Designing a nanobody against a TlpA family disulfide reductase

A tryptophan stands just ahead of the paired cysteines in our target, a bacterial TlpA family protein disulfide reductase, and its broad ring is the landmark of the binding site. The binder is a nanobody, numbered sequentially along its chain, as is the target. All structures and binding outcomes here are computed, and none has been tested by experiment.

Target sequence: MRPMKKILALALVTFALSGTPAQKRSSLFQLPALDGRTVDLTRYRGQVVVLSFGATWCPPCREELPVLQRVADQYAGRPVAFFWVSIDDPEVSNDQLRQFVSRLGVRLPVLRDPEARILQEFKTEGVPALLILDRQGAPIGPPHVGFADPESYVNELTKTLEAMLKP

Starting nanobody: EVQLAESGGGLVEPGGSLRLSCAASGRTSNVIIYGWGRQAPGKQRELVATIRLDGNTYYVDSVKGRFTISRDNAKNTVYLQMNSLKPEDTAVYYCNAHYPYNPGAYLISWGQGTQVTVSS

That tryptophan is the target's Trp57, touched by Ile32 and Ile33 of the binder's CDR1 and His98 and Tyr106 of CDR3. CDR3 also makes backbone hydrogen bonds to target Glu125, Val127 and Phe147. CDR2 faces the loop carrying target Asp89, Pro90 and Glu91, while the framework meets target Glu115, Arg117 and Gln120. Each trial alters the current lead, the best design so far, and is compared with it.

Trial 1 makes two CDR3 swaps, P103G and L107F, and predicted binding falls far behind the current lead. Binder Pro103 only grazes target Pro60, and Leu107 only grazes target Glu125 and Gly126. The variant has no reliable pose to inspect. Glycine may loosen the loop, or phenylalanine may fit poorly, but we cannot separate the two.

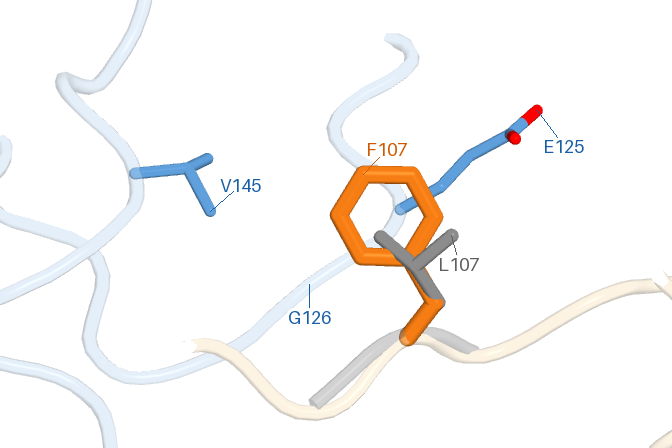
L107F near target Glu125, Gly126 and Val145, with the old side chain gray, the new one orange and target residues blue. Only one of the repeated predictions is pictured each time, with dashes for its possible hydrogen bonds; only those that persist from model to model count as bonds in the text.

Trial 2 tries H98L in CDR3, which severely compromises predicted affinity. The binder's histidine rests against target Trp57, whereas with leucine the model finds no convincing complex. Leucine is ordinarily a reasonable neighbor for tryptophan, so the contacts do not explain this loss.

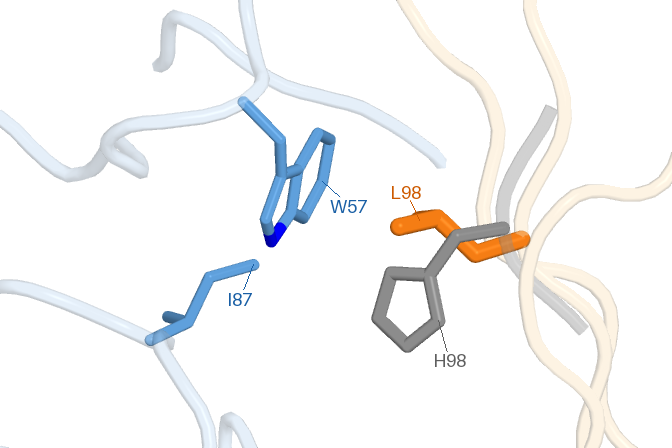
H98L beside target Trp57 and Ile87.

Trial 3 is R52H in CDR2, and the result is essentially unchanged predicted binding. Arginine's salt bridge with target Asp89 becomes a hydrogen bond from histidine. A polar partner seems to suffice here, even without a full charge. The current lead keeps Arg52.

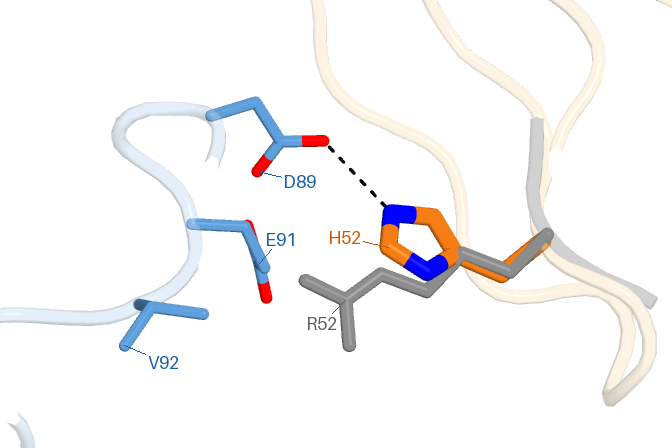
R52H with target Asp89, Glu91 and Val92.

Trial 4 puts G104N into CDR3, and predicted affinity increases. Glycine offers only a backbone hydrogen bond to target Phe147. Asparagine preserves that bond and also lies against target Phe147 and Ala148, so the gain plausibly comes from covering surface that glycine cannot reach. This variant becomes the current lead.

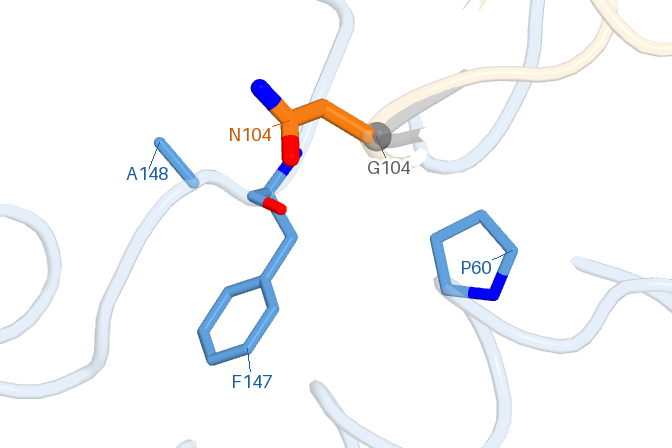
G104N with target Pro60, Phe147 and Ala148.

In trial 5, with Y58F in CDR2, modelled binding is about the same as for the current lead. Removing the hydroxyl loses contact with target Asp89, but the ring still sits against target Pro90 and Glu91. The ring therefore appears to matter more than its hydroxyl. The binder retains Tyr58.

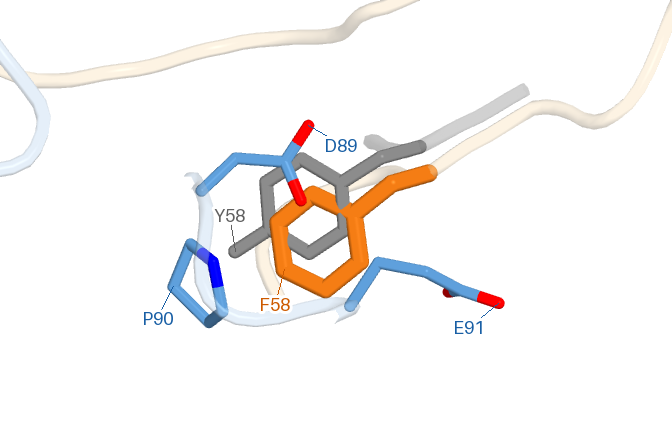
Y58F with target Asp89, Pro90 and Glu91.

If the swaps of trial 6, I32F in CDR1 and N104L in CDR3, go ahead, the current lead is expected to be much the better binder. The isoleucine touches target Trp57, and the asparagine touches target Phe147 and Ala148. No dependable pose emerges once both are replaced. A phenyl ring might crowd the tryptophan, but either swap could be responsible, and both are dropped.

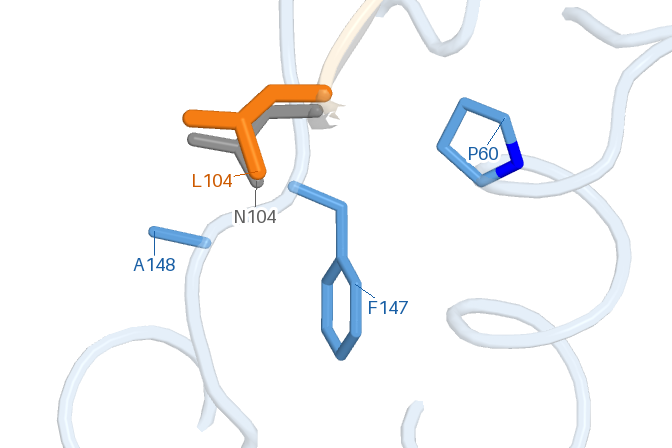
N104L with target Pro60, Phe147 and Ala148.

Trial 7 tests L107K in CDR3, and predicted binding surpasses that of the current lead. Leucine by now lies against target Glu125, but cannot answer its negative charge. Lysine keeps that contact and adds a salt bridge, the likely source of the gain. Its long carbon chain can pack while its tip pairs with the acid. Lys107 is carried forward.

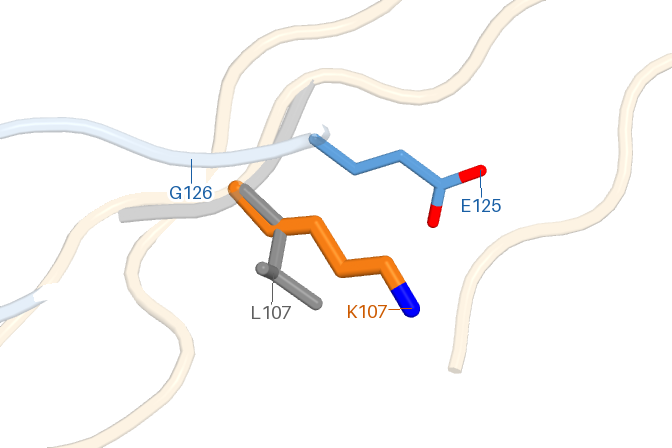
L107K with target Glu125 and Gly126, the old binder superposed on the new pose.

Trial 8 combines N56R in CDR2 with A105V in CDR3, and the pair boosts predicted affinity. Binder Asn56 has no lasting contact, whereas arginine reaches target Glu91 and forms a salt bridge. Ala105 merely brushes the target around Val127 and Val145, while the larger valine settles against target Val145. Binder Lys107 loses its packing on Glu125. Charge pairing and hydrophobic contact could each help, so the swaps share the credit and both enter the current lead.

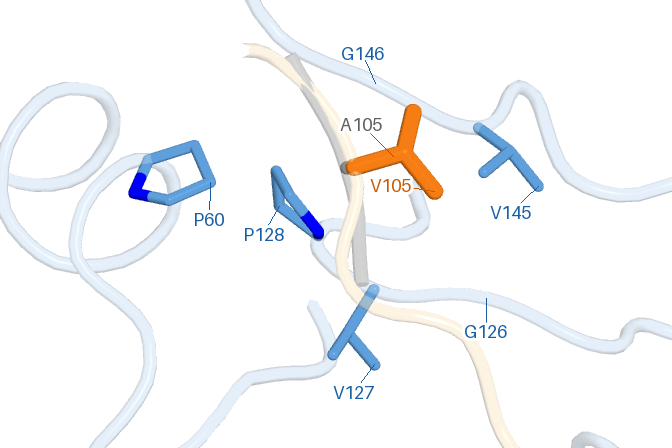
A105V among target Pro60, Gly126, Val127, Pro128, Val145 and Gly146.

Trial 9 pairs N104W with Y106I in CDR3, and the result is far poorer predicted binding. Binder Tyr106 spans target Trp57, Cys58, Pro59 and Pro60, and its backbone bonds to target Val127. The variant cannot be placed with confidence. Isoleucine probably cannot cover that surface as a ring does, although the bulky tryptophan replacing Asn104 beside target Phe147 may also be at fault. Neither swap is kept.

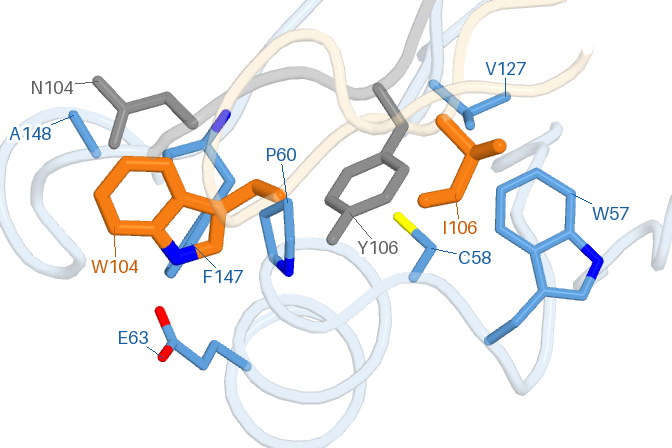
N104W and Y106I superposed on the earlier pose, with target Trp57, Cys58, Pro60, Val127, Phe147 and Ala148.

Trial 10 introduces I108F in CDR3, and computed affinity roughly matches the current lead. Phenylalanine keeps isoleucine's backbone bond and packing with target Glu125, and extends to target Ile87, Ala116, Leu119 and Gly126. Elsewhere, binder Leu47 gains a backbone bond to target Glu115, but Lys107 loses its salt bridge, and Arg45 and Trp110 lose their hold on target Gln120. Gains and losses seem to cancel, and Ile108 stays.

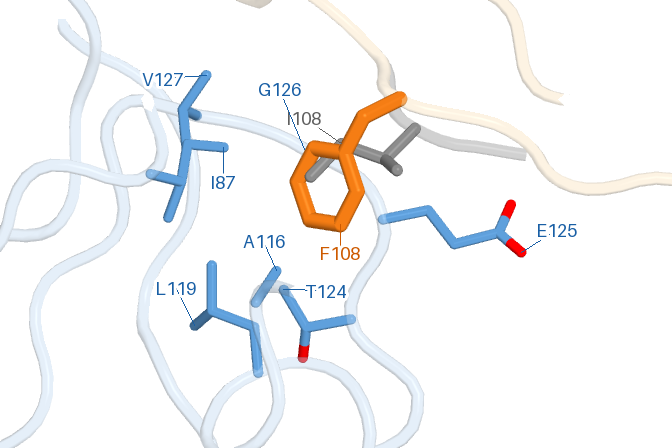
I108F with target Ile87, Ala116, Leu119, Glu125 and Gly126.

In trial 11, with N104Y in place, predicted binding is about level with the current lead. Tyrosine repeats asparagine's backbone bond to target Phe147 and its packing on Phe147 and Ala148, and the binder's Leu47 bond to target Glu115 appears again. A large ring evidently fits but adds little, so Asn104 remains.

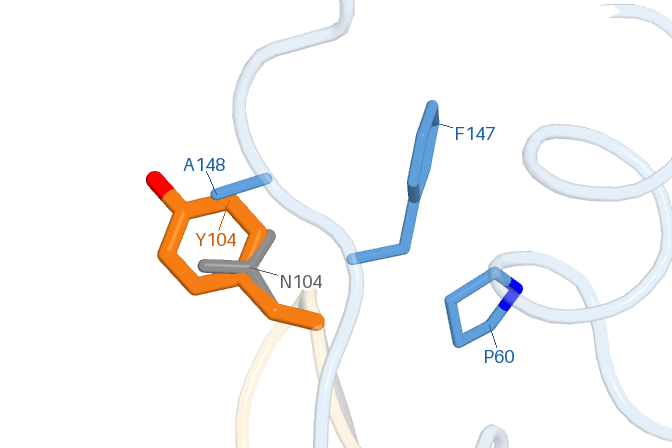
N104Y with target Pro60, Phe147 and Ala148.

If trial 12's I32T in CDR1 and N96I at the base of CDR3 are made together, the variant is expected to match the current lead. Threonine gives up isoleucine's contact with target Trp57, and position 96 loses a faint touch on target Glu115. Binder Arg56 and Lys107 gain packing on their glutamate partners, while Tyr58 slips off target Glu91 and Trp110 off target Gln120. The Ile32 contact looks dispensable in this combination, but neither swap is adopted.

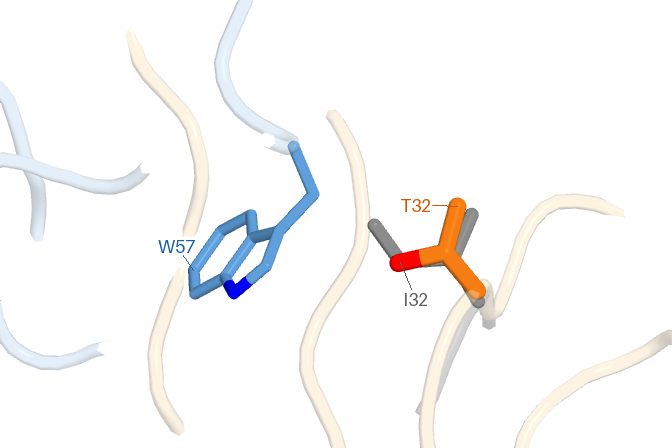
I32T beside target Trp57.

Trial 13 joins Y58W in CDR2 to H98I in CDR3, and predicted binding exceeds that of the current lead. The new tryptophan lies on target Pro90 and Glu91, as tyrosine did, and isoleucine takes over histidine's contact with target Trp57. Binder Lys107 regains packing on target Glu125, while Trp110 leaves target Gln120. With the partners unchanged, a closer fit at either position is a possible explanation. Hydrophobicity alone cannot be the rule at 98, given the leucine result. Both swaps are carried forward.

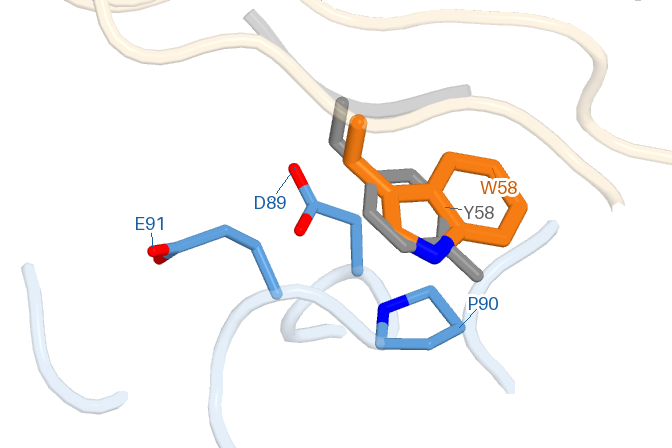
Y58W with target Asp89, Pro90 and Glu91.

Trial 14 makes two reversions, R56N and I98H, which together reduce predicted affinity. Asparagine loses arginine's salt bridge and packing with target Glu91, while histidine still touches target Trp57. Added contacts from binder Arg45, Ile108 and Trp110 do not compensate. The missing salt bridge is the most visible suspect, though position 98 may contribute. The current lead stands.

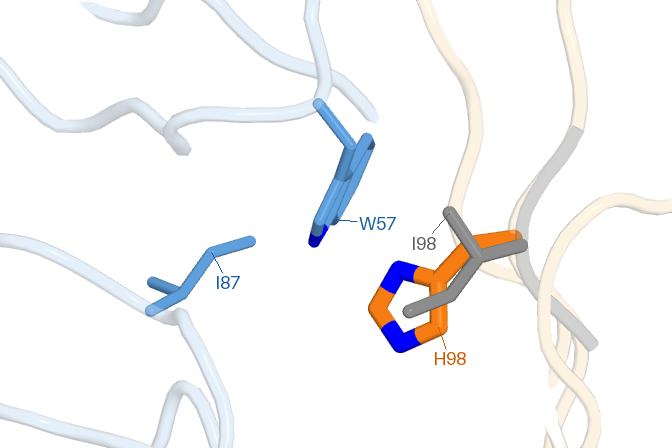
I98H beside target Trp57 and Ile87.

Trial 15 is N104T in CDR3, and the result is little change in predicted binding. Threonine makes the same backbone bond to target Phe147 and the same contacts with Phe147 and Ala148. Since asparagine, tyrosine and threonine perform alike, having a side chain here seems to matter more than its exact shape. Asn104 is kept.

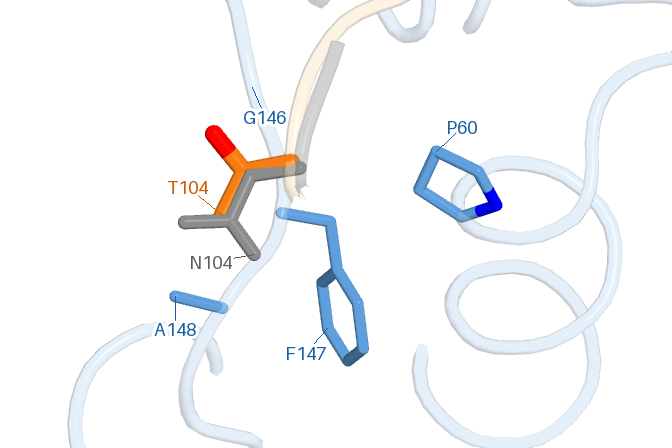
N104T with target Pro60, Gly146, Phe147 and Ala148.

The best design overall comes from trial 13 and carries N56R, Y58W, H98I, G104N, A105V and L107K. Its interface is modelled with confidence, and it is predicted to bind far better than the starting nanobody.

Final nanobody: EVQLAESGGGLVEPGGSLRLSCAASGRTSNVIIYGWGRQAPGKQRELVATIRLDGRTWYVDSVKGRFTISRDNAKNTVYLQMNSLKPEDTAVYYCNAIYPYNPNVYKISWGQGTQVTVSS

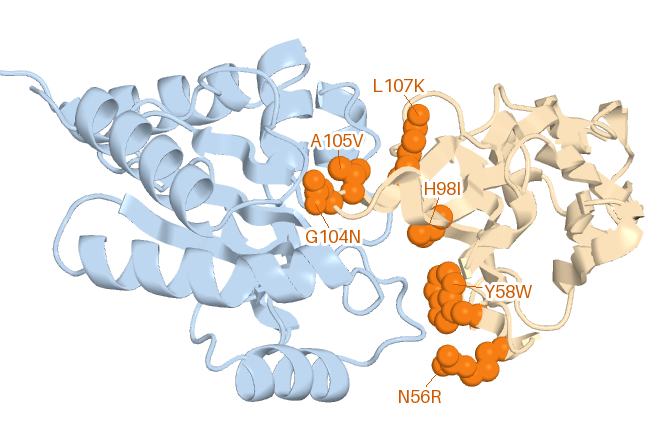
The final complex, with the target pale blue, the binder pale orange and side chains that differ from the start as orange spheres.

What does this target want? The predictions favor a CDR3 whose backbone bonds to target Glu125, Val127 and Phe147, with Tyr106 covering the stretch from target Trp57 to Pro60. Along that loop they favor asparagine, threonine or tyrosine over glycine at binder position 104, and lysine at 107 facing target Glu125. In CDR2, arginine or histidine at 52 serves target Asp89, and an aromatic ring at 58 suits target Pro90. Arg56 with Val105, and Trp58 with Ile98, are favored as pairs. The framework contacts with target Glu115, Arg117 and Gln120 persist in the final model, but those binder residues were never varied.

The predictions argue against leucine at binder position 98, against undoing Arg56 and Ile98 together, and against the combinations P103G with L107F, I32F with N104L, and N104W with Y106I. Extra bulk at 108 brings no net gain. On the whole, they favor positive charges opposite the target's glutamates and added packing that leaves the existing contacts in place.